Q: The target is a TIM barrel protein from Alphaproteobacteria: MWRMVPSASPLDEKMSRRLTLSRQQMGAYATRLAAFDARLRRHYGIRLAYHHHLMMVAETFQEICQLFDALSTEVGLLLDTGHAMAAGFDYRRLIDRYDTRICHIHLKDVRPAILERVRGQDLSFNAAVRAGMFTVPGDGCIDFGPVASFVLQSGYQAG

The starting binder is a nanobody, numbered sequentially along its chain: QVQLQESGGGLEQPGGSLRLSCATSGVPISRFHTGWYRQAPGKQRELVATFSRRGSAHYADFVEGRFTISRDNAKNTVYLQMNGLRPEDTAVYYCHAEGSFFSSRGLSSYWGQGTQVTVSS

Structure prediction before any mutation:
Amino acid sequence: MWRMVPSASPLDEKMSRRLTLSRQQMGAYATRLAAFDARLRRHYGIRLAYHHHLMMVAETFQEICQLFDALSTEVGLLLDTGHAMAAGFDYRRLIDRYDTRICHIHLKDVRPAILERVRGQDLSFNAAVRAGMFTVPGDGCIDFGPVASFVLQSGYQAG
Amino acid sequence: QVQLQESGGGLEQPGGSLRLSCATSGVPISRFHTGWYRQAPGKQRELVATFSRRGSAHYADFVEGRFTISRDNAKNTVYLQMNGLRPEDTAVYYCHAEGSFFSSRGLSSYWGQGTQVTVSS
């Protein structure tokens, strides 16, 4: 995973104090990220996969859409089931909108009672992780059926 | 071999309508995430609309409900119905089709040659 925005919020900061980008700043960020991806492909044959993530530039569904609608189509999306749930949106919306852009998948589950506490006490990201908000698939509340179907229909591991 | 063939561009007056078509050959259109992009002179290519493999449409904010993307699987064609045209919609419109990264070990991305849309002020 690679992170470009130097103004991303510190992971020990309360999540309510998260810094966000304006539309103009997001467009500029998208341009720099696409240029970096192009350099990685040209010099190293590597494709960038952007990881949406709590406390980073693209956390919410709206922010992910603002970023990816402005990005070059060459830049891939890493789908993270846990970060989607923790950010308050259904990861199926990313599959529906960006399916061919998804080139990596992280399967994280979320413990809903801990997520509720994290929100109610306005914990930092690092404190939420230490409290056990993220867990292995099956130990939380996320339905992984849709992502499994997506992988099978996309031909993942077919070759 | 996948090929995309665009049609339907032309000259129109403000408030007018055009329907762009993008026919595919070689592979069923339903296997692609498809879309329309546009590029005005001196500007970067920008997203207009996408149509997912499962039938969901998404539009750039500037569309403001004026355009509708659709797909006809039997005709292997994706459409962009453009209503309420404005001079700022003047651009070359490109059809885009993208297959799943997972199915091809890489990028399977195809672009048409573009069709000119001109909206006179």

A: All structures and outcomes here are computed predictions, plausible but untested by experiment.

Q: The first step is R53K, in the binder's CDR2. Arg53 forms a salt bridge with target Asp99, touches Thr100 and hydrogen-bonds to Ser154. What does lysine do?

A: Predicted binding is weaker, with no reliable placement on the target. Lysine keeps the charge, so arginine's reach and broad hydrogen-bonding tip probably matter too.

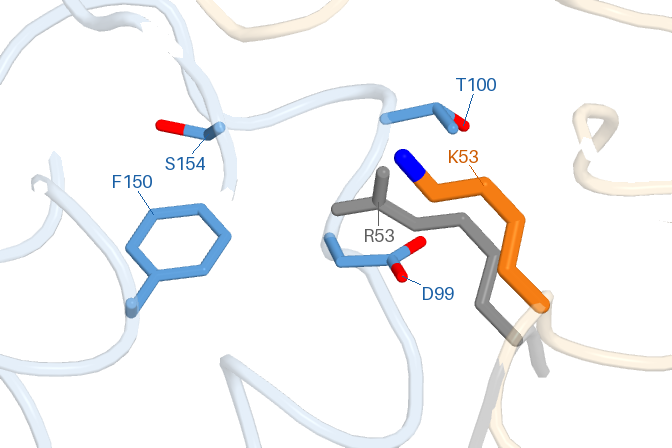
R53K near target Asp99, Thr100 and Ser154, with the old side chain gray, the new one orange and target residues blue. Only one of the repeated predictions is pictured each time, with dashes for its possible hydrogen bonds; the text goes by what most predictions agree on, which may be fewer bonds.

Q: What about S52K, also in CDR2, where the serine only grazes target Asp96?

A: This is a predicted loss, and the binding position becomes uncertain. Lysine might pair with Asp96, but it may be too long here, or repelled by target Arg97.

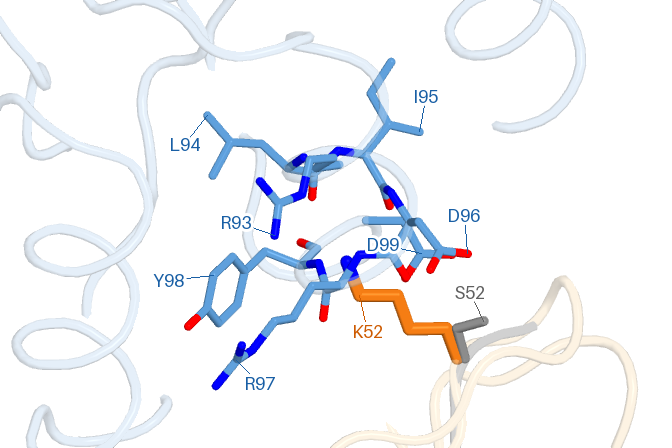
S52K overlaid on the parent pose, near target Asp96 and Arg97.

Q: In CDR3, Ser100 rests against target Ser154. How does S100G fare?

A: Predicted binding is stronger, and this becomes the parent sequence. Gly100 just brushes target Thr100, but the binder shifts. Its Ser52 gains a hydrogen bond to target Asp96 and its Arg54 a salt bridge to Asp99, while its Arg53 leaves Thr100 and Ser154. Glycine's flexibility may let the loops settle differently.

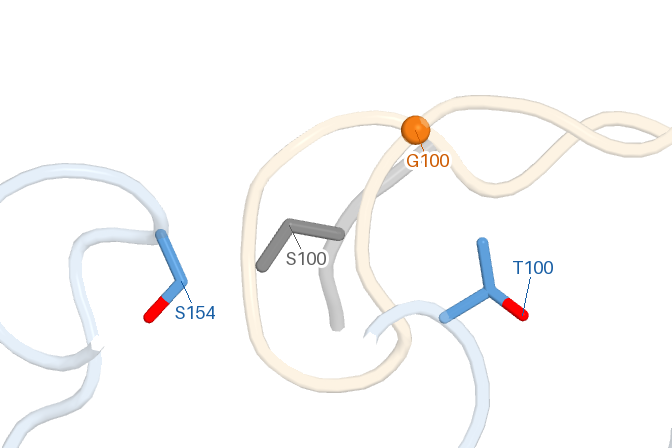
S100G with target Thr100 and Ser154.

Q: Thr50, in CDR2, lightly touches target Arg97. What happens with T50Y?

A: It brings a large predicted loss and no dependable pose. There is probably too little room for a ring.

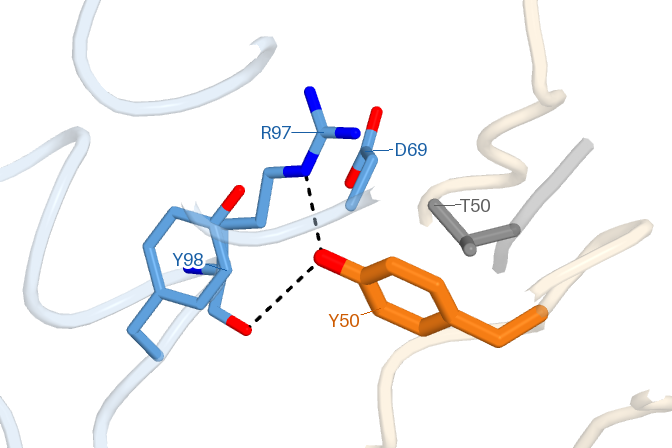
T50Y with target Asp69, Arg97 and Tyr98.

Q: And H33Y? This CDR1 histidine hydrogen-bonds to target Asp99 and lies against Thr100.

A: Predicted binding is much weaker, and the complex is left undefined. The larger tyrosine may crowd the surface around Thr100.

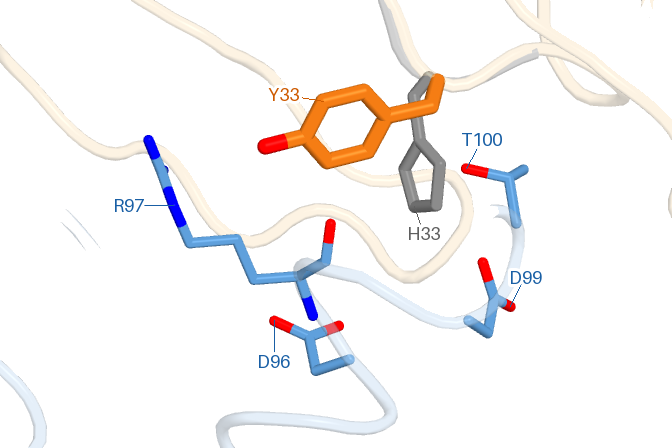
H33Y overlaid on the parent pose, near target Asp99 and Thr100.

Q: Next is H58D+E98L+L107S. In CDR2, His58 hydrogen-bonds to target Arg97. In CDR3, Glu98 hydrogen-bonds to target Thr100, which Leu107 also touches.

A: The set is expected to hurt badly, leaving no convincing pose. Leucine cannot supply Glu98's hydrogen bond, and the other changes shrink contacting side chains, but their effects cannot be separated.

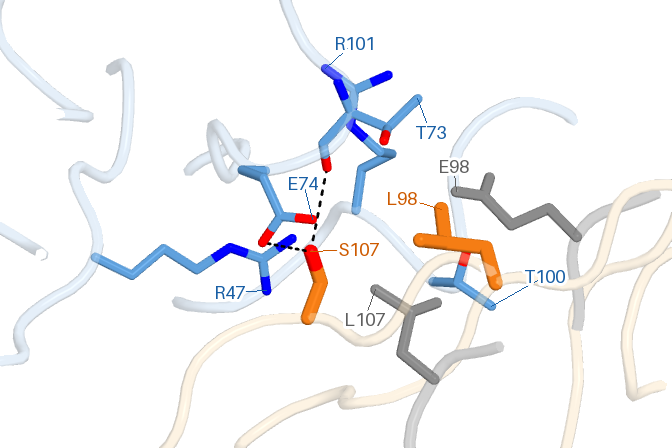
E98L and L107S with target Arg47, Thr73 and Thr100.

Q: Phe101, in CDR3, contacts target Asp99, Phe150, Gln153 and Ser154. What does F101Q do?

A: It is predicted to be very damaging. Gln101 touches target Ala158 instead, and the binder moves, losing the salt bridge from its Arg54 to Asp99. A flexible polar side chain probably cannot replace the ring's broad hydrophobic face.

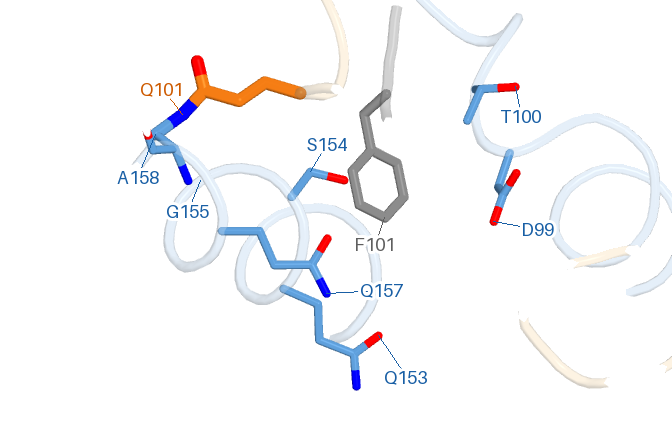
F101Q with target Asp99, Gln153, Ser154 and Ala158.

Q: Consider R54Y+F102D+R105S. Arg54, in CDR2, touches target Asp96, pairs with Asp99 and hydrogen-bonds to Gln153. In CDR3, Phe102 lies against target residues including Arg47, Arg101 and Cys103, while Arg105 has no lasting contact.

A: Predicted binding falls sharply, and no pose is trustworthy. Losing a salt bridge and replacing a well-packed ring with a charge are both plausible causes, though neither is isolated.

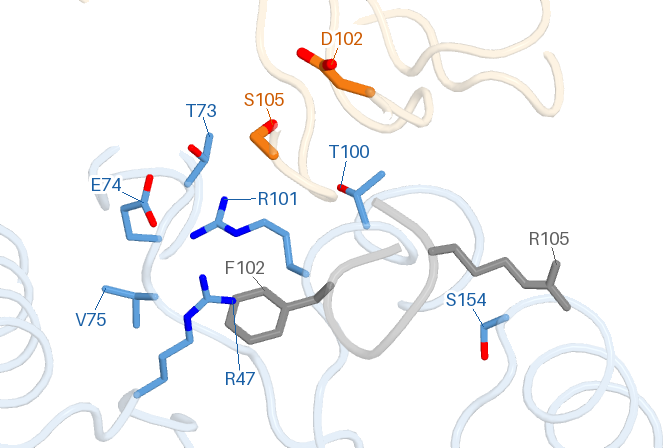
F102D and R105S overlaid on the parent pose, near target Arg47, Glu74 and Arg101.

Q: How about T50V+S56R+E98D? Thr50 grazes target Arg97, Ser56 in CDR2 hydrogen-bonds to target Asp96, and Glu98 hydrogen-bonds to target Thr100.

A: The result is a large predicted loss, with the binder's position unresolved. Aspartate may fall short of Thr100, or arginine may crowd position 56; any of the changes could be responsible.

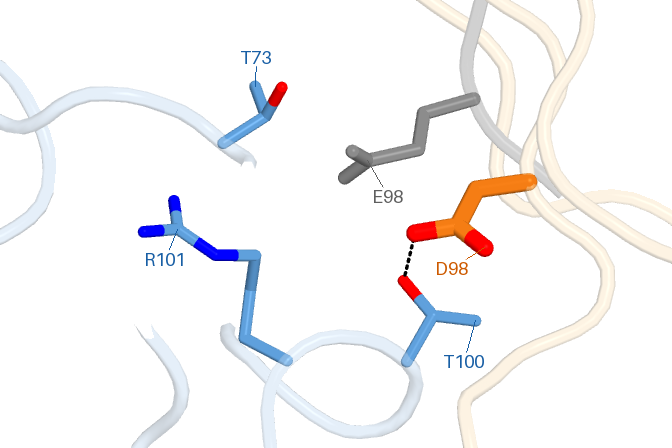
E98D with target Thr73, Thr100 and Arg101.

Q: Now take H33T+S52T+H58Y. His33 contacts target Asp99 and Thr100, Ser52 hydrogen-bonds to target Asp96, and His58 to target Arg97.

A: Together they give a predicted gain and form the new parent sequence. Thr33 keeps the Thr100 contact, Thr52 rests on Arg97, and Tyr58 lies against Arg97 while hydrogen-bonding to Asp96. The binder shifts, bringing its Arg53 against target Thr100 and its Arg54 against Ile95. Compact threonines and a longer ring may fit this helical surface better, but no single change can be credited.

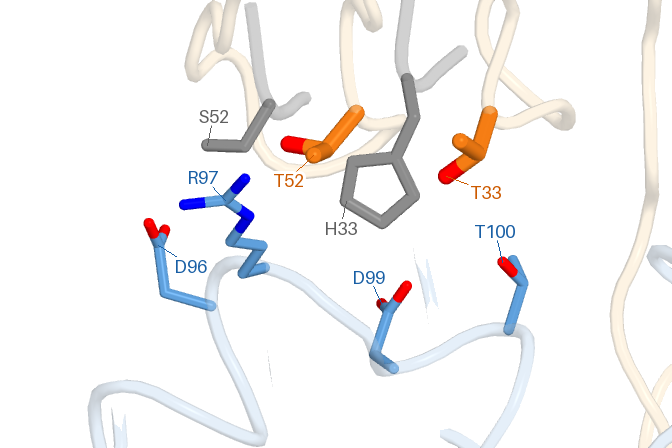
H33T and S52T with target Asp96, Arg97, Asp99 and Thr100.

Q: Phe101 now sits against target Arg47, Gly76, Arg101 and Cys103. What does F101K do?

A: Predicted binding is weaker. Lys101 finds no stable partner, and as the pose moves, binder Phe102 loses target Ile102 and Phe150. Lysine lacks the flat ring, and the target's arginines may also repel it.

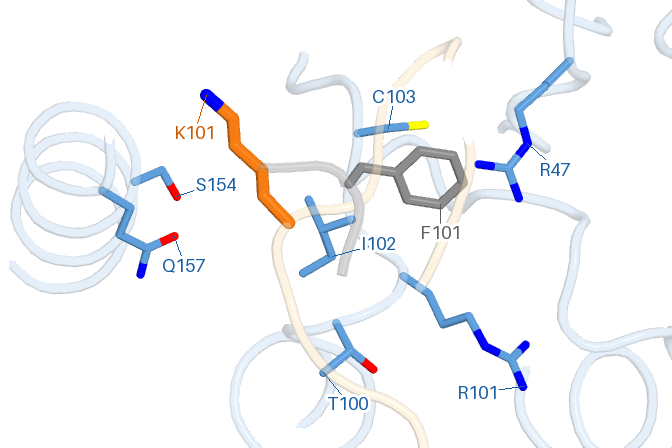
F101K with target Arg47, Arg101 and Cys103.

Q: Arg53 touches target Thr100 and forms a salt bridge with Asp99. What about R53N?

A: It is expected to hurt. Asn53 hydrogen-bonds to Asp99, but the salt bridge and Thr100 contact are gone. Together with the lysine result, this suggests that the site wants both arginine's charge and its shape.

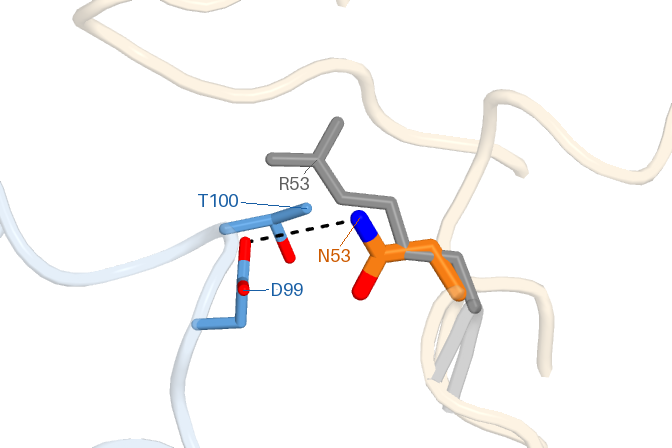
R53N with target Asp99 and Thr100.

Q: Next comes S56D+Y58H+S109A. Ser56 and Tyr58 hydrogen-bond to target Asp96, Tyr58 also touches Arg97, and Ser109 in CDR3 skims target Thr73 and Glu74.

A: Predicted binding is much weaker. Asp56 only grazes Asp96, His58 keeps just the Arg97 contact, and Ala109 has no consistent partner. Losing the hydrogen bonds to Asp96 while putting a like charge beside it is a likely cause, though the changes are not separated.

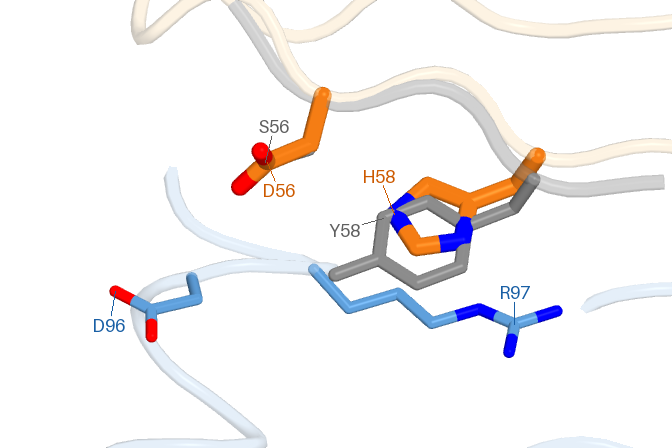
Y58H and S56D with target Asp96 and Arg97.

Q: Phe102 nestles against target Ile102, Cys103, Phe150 and Ser154. How does F102Y compare?

A: It is predicted to be tolerated, with about the same result, so the parent sequence stays. Tyr102 hydrogen-bonds to the Cys103 backbone and reaches target Gly155 and Tyr156, but leaves Ile102 and Phe150. The new contacts may simply offset the lost hydrophobic ones.

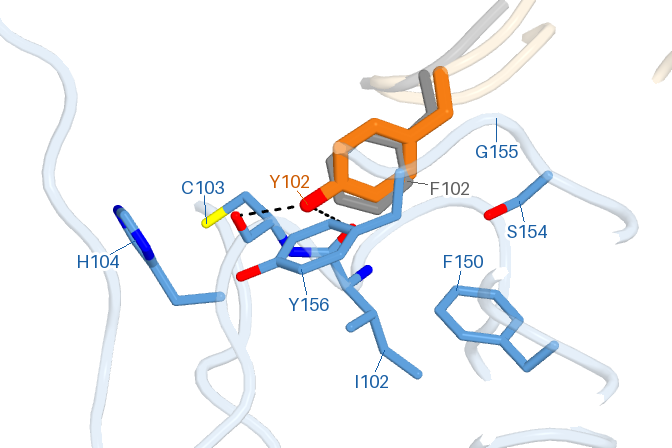
F102Y with target Ile102, Cys103, Phe150 and Tyr156.

Q: Arg54 lies along target Ile95 and Asp96 and pairs with Asp99. What happens with R54E?

A: The predicted loss is large, and no credible pose remains. Glutamate cannot make that salt bridge and is probably repelled by both aspartates.

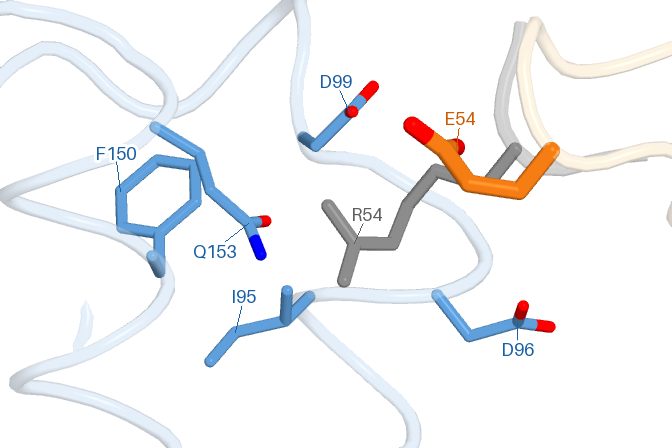
R54E overlaid on the parent pose, near target Ile95, Asp96 and Asp99.

Q: Leu107 now touches target Arg47. What does L107Y do?

A: It is predicted to be advantageous and joins the parent sequence. Tyr107 lies against target Thr73 and Glu74 and hydrogen-bonds to the Thr73 backbone. A ring with a polar tip seems to suit this loop, offering both a packing surface and a hydrogen bond.

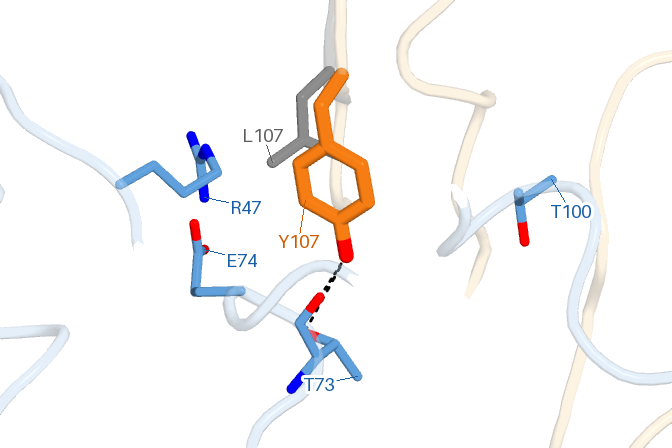
L107Y with target Arg47, Thr73 and Glu74.

Q: How does F101K fare in this background, where Phe101 contacts target Arg47, Gly76, Arg101, Ile102 and Cys103?

A: Predicted binding is again weaker. Lys101 touches only target Ser154, and binder Thr33 loses target Thr100. The ring's packing again appears hard to replace.

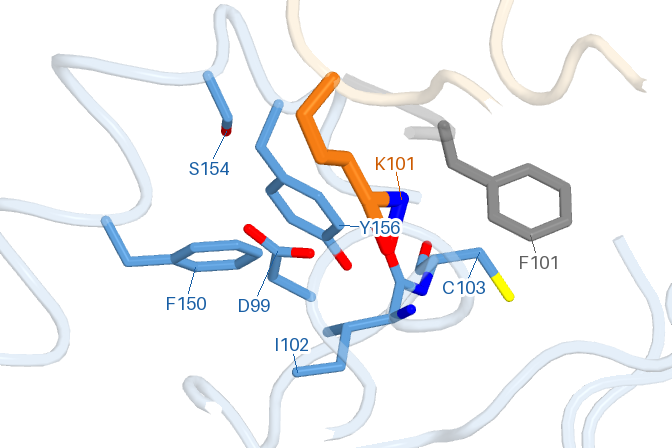
F101K with the parent laid onto the new pose, near target Ile102, Cys103 and Ser154.

Q: Which design is best overall?

A: H33T+S52T+H58Y+S100G+L107Y has a confidently modelled interface and much stronger predicted binding than the start. Its sequence is: QVQLQESGGGLEQPGGSLRLSCATSGVPISRFTTGWYRQAPGKQRELVATFTRRGSAYYADFVEGRFTISRDNAKNTVYLQMNGLRPEDTAVYYCHAEGGFFSSRGYSSYWGQGTQVTVSS

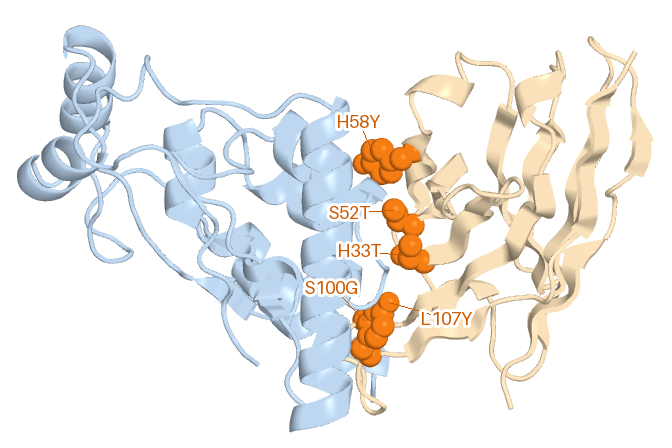
The final complex, with the target pale blue, the binder pale orange and side chains that differ from the start as orange spheres.

Q: What does this target want from a binder?

A: The predictions favor arginines at binder positions 53 and 54, facing target Asp99, with Ser56 and Tyr58 hydrogen-bonding to Asp96. Threonines at 33 and 52 fit against target Thr100 and Arg97, although their support comes jointly with Tyr58. Binder Glu98 keeps a hydrogen bond to Thr100, but its individual importance is unresolved.

In CDR3, they favor glycine at 100, phenylalanine at 101 and phenylalanine or tyrosine at 102, with the rings gathered around target Cys103. Tyrosine at 107 engages the target's Thr73 loop.

They disfavor tyrosine at binder positions 33 and 50, lysine at 52, lysine or asparagine at 53, and glutamine or lysine at 101. Negative charge facing the target's Asp96 and Asp99 is also best avoided, most clearly at binder position 54.